The surface we are looking at is a stretch of helix and its neighbouring loops on an Fe2OG dioxygenase domain-containing protein. A 71-residue minibinder covers it with strands and loops of its own.

Here is the target: MSILDYIEFFPGFVDGKLCDELISHYKENAKWESSTFSDGTGIMTQTAERVKMEEFWIQQDMKFYSEFQAHFQKAVVKYLQKHPKFEPQRFTPFRLNHYPVGGFMEQHIDNIHHSHGQQFGYPHVTVLVMLNDNYEGGEFDLCDGGFVPETQQGSVIVFPSNFMYPHQVQKVTSGDRFSLMTWIM

And here is the starting binder: GITVTVENPKDDEPRLIVVDVDGDVLIVDVDVNDKDEDGMIVIDSPEGKFSLVVVVEDGEVTVYVFIPITN

A model of the two together, with the target as the first chain:
Amino acid sequence: MSILDYIEFFPGFVDGKLCDELISHYKENAKWESSTFSDGTGIMTQTAERVKMEEFWIQQDMKFYSEFQAHFQKAVVKYLQKHPKFEPQRFTPFRLNHYPVGGFMEQHIDNIHHSHGQQFGYPHVTVLVMLNDNYEGGEFDLCDGGFVPETQQGSVIVFPSNFMYPHQVQKVTSGDRFSLMTWIM
Amino acid sequence: GITVTVENPKDDEPRLIVVDVDGDVLIVDVDVNDKDEDGMIVIDSPEGKFSLVVVVEDGEVTVYVFIPITN
Repeated sequence: MSILDYIEFFPGFVDGKLCDELISHYKENAKWESSTFSDGTGIMTQTAERVKMEEFWIQQDMKFYSEFQAHFQKAVVKYLQKHPKFEPQRFTPFRLNHYPVGGFMEQHIDNIHHSHGQQFGYPHVTVLVMLNDNYEGGEFDLCDGGFVPETQQGSVIVFPSNFMYPHQVQKVTSGDRFSLMTWIM
Repeated sequence: GITVTVENPKDDEPRLIVVDVDGDVLIVDVDVNDKDEDGMIVIDSPEGKFSLVVVVEDGEVTVYVFIPITN
């Protein structure tokens, strides 16, 4: 039994047209904010040395929320069928991530203090959608090279948020990288 | 909170999904013999929206509850 057995990958799970429509809408309409790193004490810092990514949180009443909610929930149900000891109930709004050329995210874990849903604890599972694949670089590296999926639009990755699952996004060298994420508490 | 129970009021009748939201009870019928799996039901309550994903497999009904965090 490997810790990699708790990573589930669903290639091309979301229709590419839907992914393109979400990107097209929010690329021009989102109020983007620069991402920050928490050091585990609740102090958030933004440094170019650790992360270069913009983010926007898609809330329940915004466009594409219900469509992606349906996809996320289907993926999580498939995860639960393989890993039935996980009993989720609550999930965050969807964070839309944008990595421009030179964008990256230093290796980290998600099971930390953050601004969304903390009254319900820390994230247990991360659900990530690769919204596009028309870029260079930007490889998603999970568990120190243990899982490096091929980039394919619409793919969904479901993995534990704890310290055993560190992950990073390598530097984008061409194009723009978009992903959509939710945390399950 | 939210409590979800799967009940069968009689052996040969459809299963009932009983949803209790802080004392407000909603009942949803499930036809385990005919309906395909993976139905999603959105419930709009005074406390917010949440969803049930209903999976029917080999005559067994499993219900997963998903509650959005809105703040």

Every structure and binding effect we discuss is computed, not measured. Each trial makes substitutions in the best binder so far, which we call the reference.

## Trial 1: Positions 65 and 66

The modeled complex suggests that arginine in place of Val65, with serine in place of Phe66, greatly loosens binding. No reliable pose emerges. In the reference, Val65 only grazes the target, while Phe66, on strand 6, rests against target Gln73, Val76, Val77 and Phe91. Losing a ring from that largely nonpolar patch is a plausible cause, though arginine may contribute.

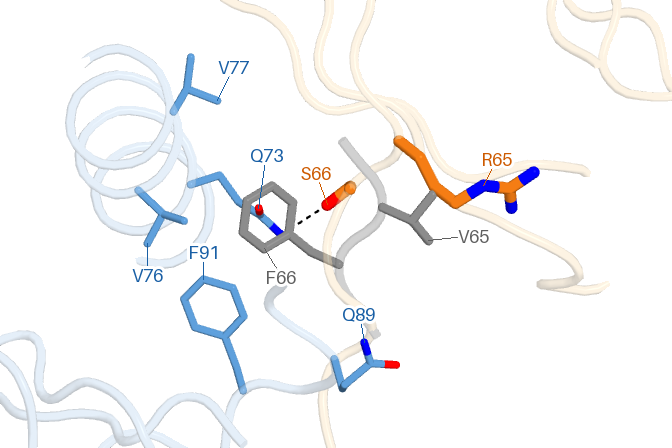
Binder Ser66 and Arg65 with target Gln73, Val76, Val77 and Phe91; close-ups show old side chains gray, new ones orange and target residues blue. Here and below, any dashes link polar atoms that lie close in one sampled model; the text counts only contacts that most of the models share.

## Trial 2: Positions 53 and 67

Serine in place of Val53 and proline in place of Ile67 yield a looser predicted binder, with an uncertain pose. Val53 normally touches target Gln73 and Val77, and Ile67 forms backbone hydrogen bonds with target Gln89 and Phe91. Serine offers less nonpolar surface and proline lacks an amide hydrogen, so either could be responsible.

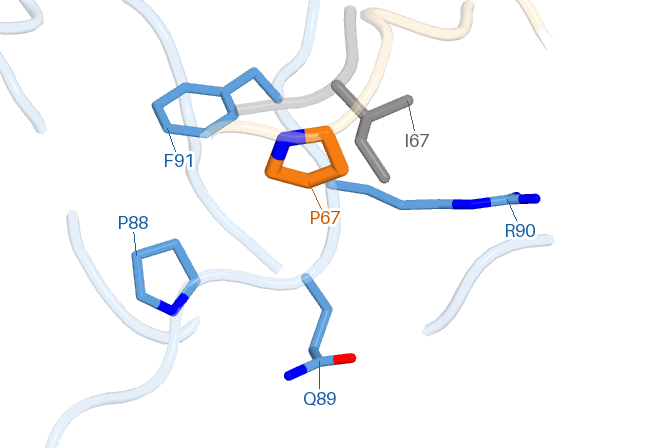
Binder Pro67 with target Pro88, Gln89, Arg90 and Phe91.

## Trial 3: Positions 41 and 45

Swapped into the reference, leucine in place of Ile41 and aspartate in place of Ser45 greatly boost predicted binding. Neither position, on strand 4 and in a loop respectively, steadily touches the target before or after. Elsewhere, binder Asp36 and Asp38 gain salt bridges to target Lys74 and Lys78, binder Ile2 meets target Gln89, and binder Lys49 leaves target Gln60. The effect seems indirect, perhaps a shift in how the binder sits. This becomes the reference.

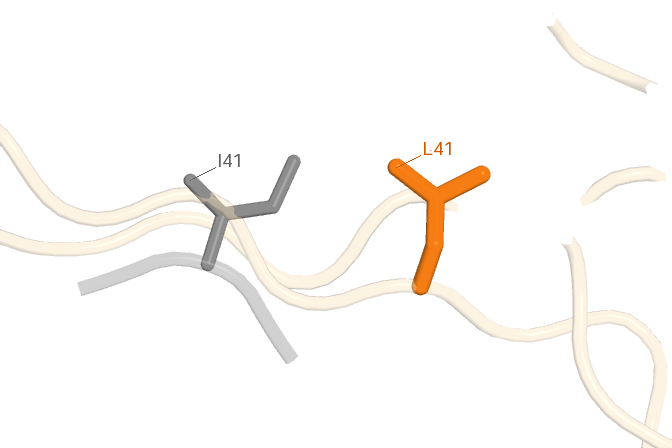
Binder Leu41, with the old binder laid onto the new pose and no target residue close enough to draw.

## Trial 4: Positions 66 and 69

Modeling suggests that methionine in place of Phe66, with threonine in place of Ile69, loosens binding. Methionine loses target Val77 and Pro88. Ile69, in the binder's last loop, lies against target Arg90, Phe91, Thr92, Gly117, Phe120 and Met185; threonine keeps its backbone bond to Phe91 but lets go of Arg90, Gly117 and Met185. New hydrogen bonds from binder Pro68 and Asn71 to target Arg90 apparently cannot compensate.

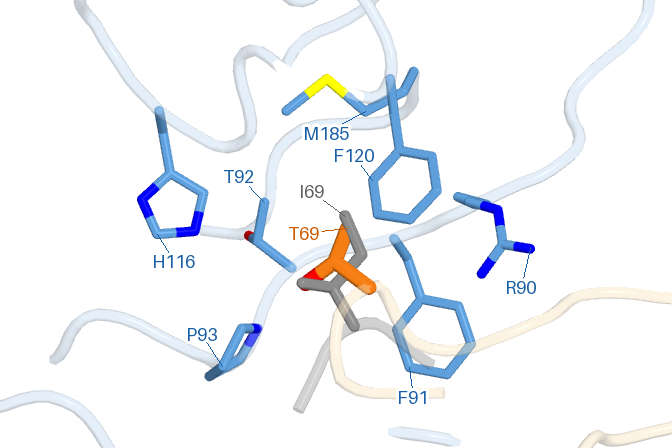
Binder Thr69 with target Arg90, Phe91, Thr92, Phe120 and Met185.

## Trial 5: Positions 64 and 66

Histidine in place of Tyr64 and valine in place of Phe66 give a much looser predicted binder, without a dependable pose. Tyr64 ordinarily covers target Val77 and Leu80. Both replacements are smaller, and histidine is more polar, so they probably cover the helix poorly.

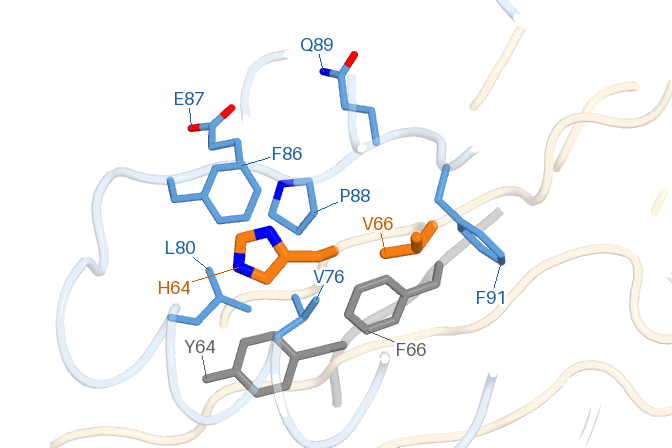
Binder Val66 and His64 with target Val76, Leu80, Pro88 and Phe91.

## Trial 6: Positions 66 and 69

Introducing tyrosine in place of Phe66 and lysine in place of Ile69 severely impairs predicted binding. The model cannot place this binder with confidence. Both substitutions bring polar groups, one of them charged, to largely nonpolar surfaces, where shedding water may be costly.

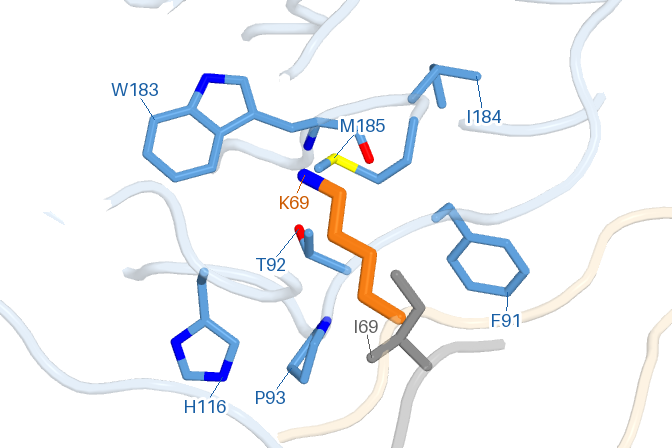
Binder Lys69, laid onto the reference pose, with target Phe91, Thr92, Pro93 and Met185.

## Trial 7: Positions 66 and 69

The model suggests that tyrosine in place of Phe66, now with leucine in place of Ile69, greatly loosens binding. There is a pose this time, so leucine seems less disruptive than lysine. Yet most contacts survive: tyrosine loses target Pro88, leucine loses target Gly117, and binder Ile67 loses its packing against target Gln89. Such small differences hardly explain so large a drop.

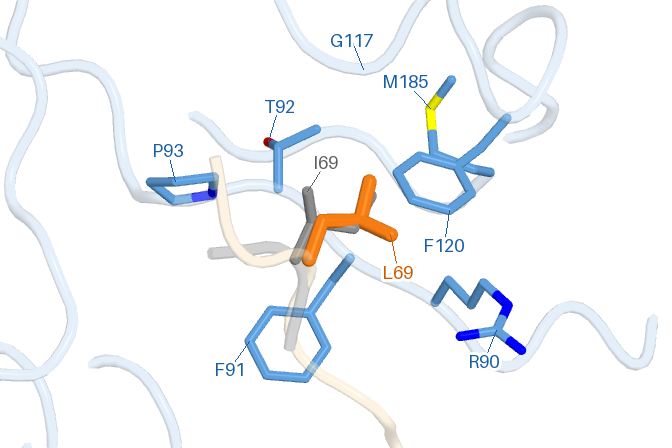
Binder Leu69 with target Arg90, Phe91, Thr92, Phe120 and Met185.

## Trial 8: Positions 48 and 51

Proline in place of Gly48 and glycine in place of Ser51 yield a looser predicted binder. The loop's backbone hydrogen bond from Gly48 to target Gln60 disappears, as do those from Ser51, on strand 5, to target Gln69 and Gln73. Binder Asp44 also releases target Gln69. These glutamines appear to favor polar partners.

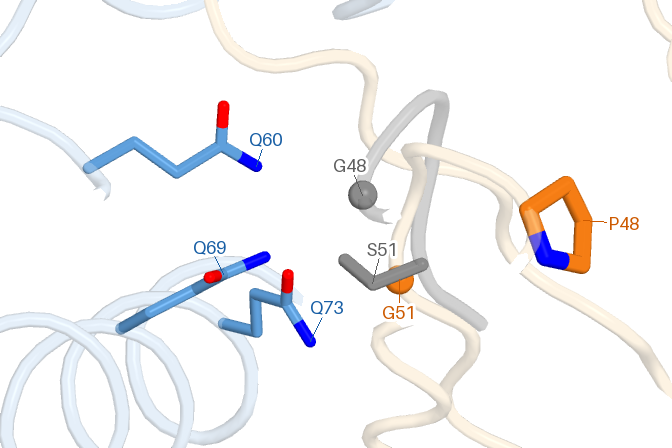
Binder Gly51 and Pro48 with target Gln60, Gln69 and Gln73.

## Trial 9: Positions 66 and 71

Swapping in asparagine in place of Phe66 and threonine in place of Asn71 sharply impairs predicted binding and leaves the pose unresolved. Asn71 only brushes target Gln59 and His116, so the likelier cause is a small amide replacing the ring beside target Val76, Val77 and Phe91.

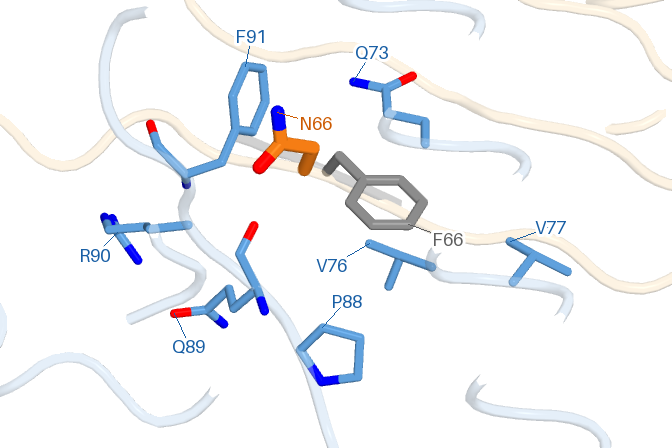
Binder Asn66, laid onto the reference pose, with target Gln73, Val76, Val77 and Phe91.

## Trial 10: Positions 66 and 69

The modeled complex suggests that methionine in place of Phe66, with tyrosine in place of Ile69, greatly loosens binding. Methionine reaches target Ile184 but loses Gln73, Val77 and Pro88. Tyrosine gains target Pro93 but loses Arg90 and Met185. Trial 4 has the same methionine and suffers less, so here the bulky ring seems to suit position 69 even less than threonine.

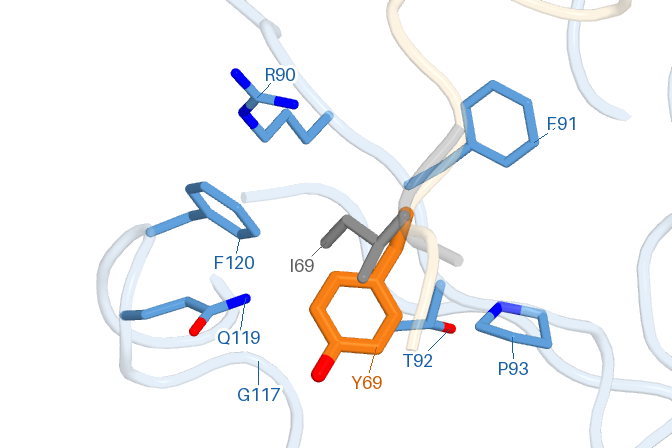
Binder Tyr69 with target Phe91, Thr92, Pro93, Gly117 and Phe120.

## Trial 11: Positions 36 and 64

Asparagine in place of Asp36 and phenylalanine in place of Tyr64 make a looser predicted binder. Phenylalanine still covers target Val77 and Leu80, but neutral asparagine loses the salt bridge to target Lys74. Binder Asp38 takes up that lysine, while binder Val42 loses it and target Ala70. The missing charge looks the likelier cause, though it is not tested alone.

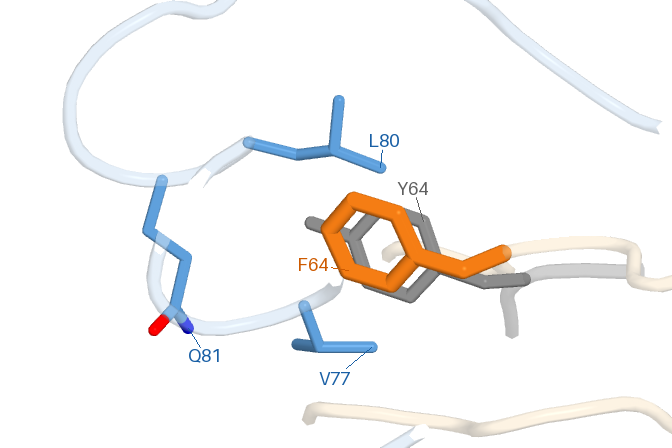
Binder Phe64 with target Val77, Leu80 and Gln81.

## Trial 12: Positions 42 and 55

Placed in the reference, alanine in place of Val42 and serine in place of Val55 leave predicted binding about the same. Alanine keeps target Ala70 but loses Lys74. Serine turns a glancing contact into a hydrogen bond with target Gln81, while binder Ser51 loses its bond to target Gln69. Gains and losses may cancel, and the reference stays.

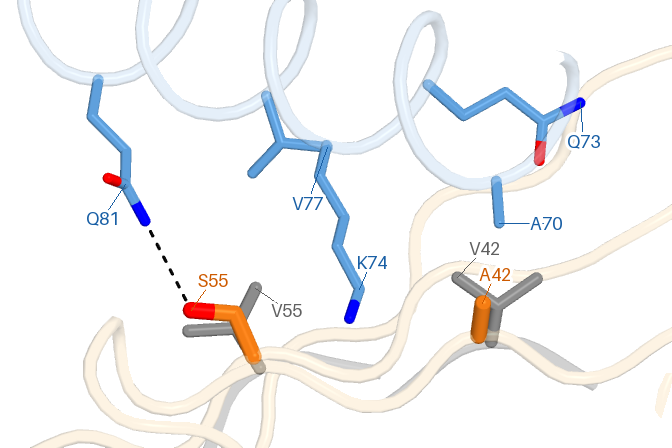
Binder Ala42 and Ser55 with target Ala70, Lys74, Val77 and Gln81.

## Trial 13: Positions 67 and 69

Modeling suggests that tryptophan in place of Ile67, with asparagine in place of Ile69, greatly loosens binding. Tryptophan preserves the contacts of position 67. Asparagine keeps the backbone bond to target Phe91 and adds a hydrogen bond to target Gly117, but its packing shrinks to Phe120 alone. The new bond is probably a poor exchange for that nonpolar contact.

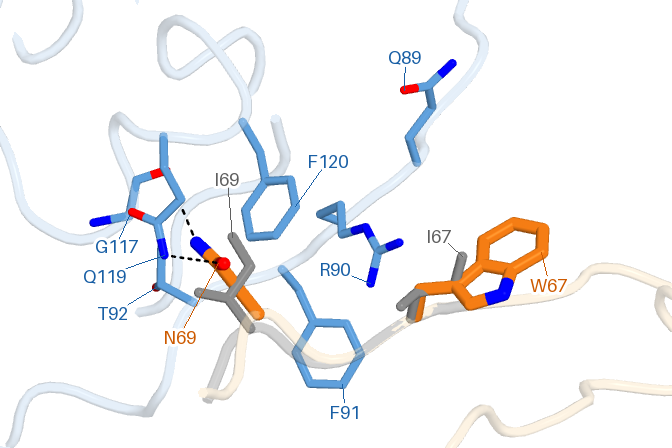
Binder Asn69 and Trp67 with target Arg90, Phe91, Gly117 and Phe120.

## Trial 14: Positions 14 and 44

Isoleucine in place of Pro14 and asparagine in place of Asp44 yield a tighter predicted binder. Position 14, on strand 2, has no steady target contact either way. Asn44, on strand 4, hydrogen-bonds to target Gln69 just as aspartate does, and binder Ile2 leaves target Gln89. The contacts do not explain the gain. This becomes the reference.

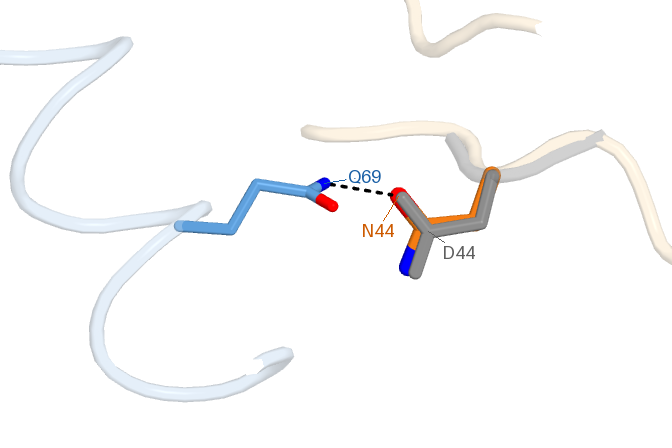
Binder Asn44 with target Gln69.

## Trial 15: Positions 14 and 67

Swapped into the reference, aspartate in place of Ile14 and glycine in place of Ile67 severely impair predicted binding. Position 14 still makes no steady contact. Glycine keeps the backbone bond to target Gln89 but loses the one to Phe91, along with the packing against Arg90. Binder Pro68 also leaves target Phe91. Glycine's flexibility may unsettle this loop, though aspartate could affect the binder's fold.

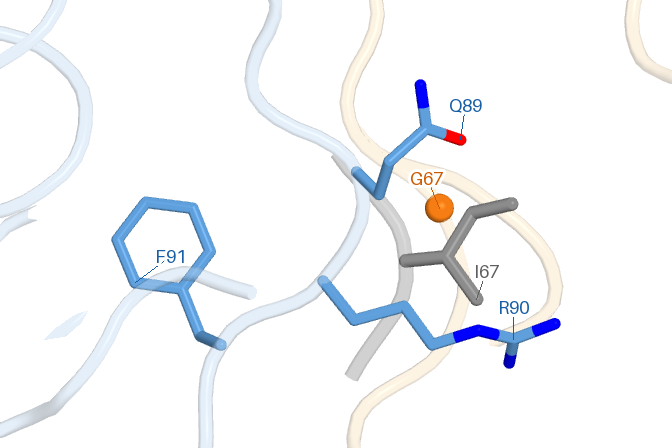
Binder Gly67 with target Gln89, Arg90 and Phe91.

## What this target wants

The best design comes from trial 14. It carries Ile14, Leu41, Asn44 and Asp45, has a confidently modeled interface, and is predicted to bind far better than the start.

Here is its sequence: GITVTVENPKDDEIRLIVVDVDGDVLIVDVDVNDKDEDGMLVINDPEGKFSLVVVVEDGEVTVYVFIPITN

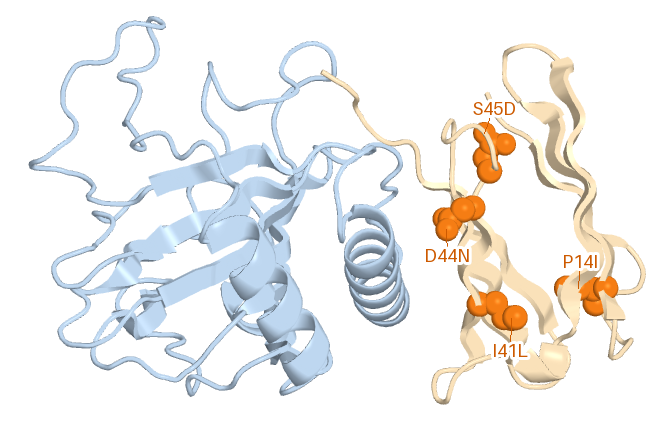
The final complex, with the target pale blue, the binder pale orange and side chains that differ from the start as orange spheres.

Substitutions always come in pairs, so lessons about single positions are inferences. The predictions favor a nonpolar centre: binder Val53, an aromatic ring at 64 and Phe66 over target Val76, Val77, Leu80 and Phe91, with Ile69 against target Phe91, Phe120 and Met185. They favor isoleucine at binder position 67, its backbone paired with target Gln89 and Phe91.

Around that centre, they favor acidic binder residues at 36 and 38 for target Lys74 and Lys78, and hydrogen bonds from binder Asn44, Gly48 and Ser51 to target Gln69, Gln60 and Gln73, respectively. Binder positions 42 and 55 seem more forgiving, and positions away from the interface deserve exploring.

The predictions discourage proline or glycine at 67, removing the polar contacts, and replacing Phe66 or Ile69, even with close relatives: every variant that changes either residue fares worse.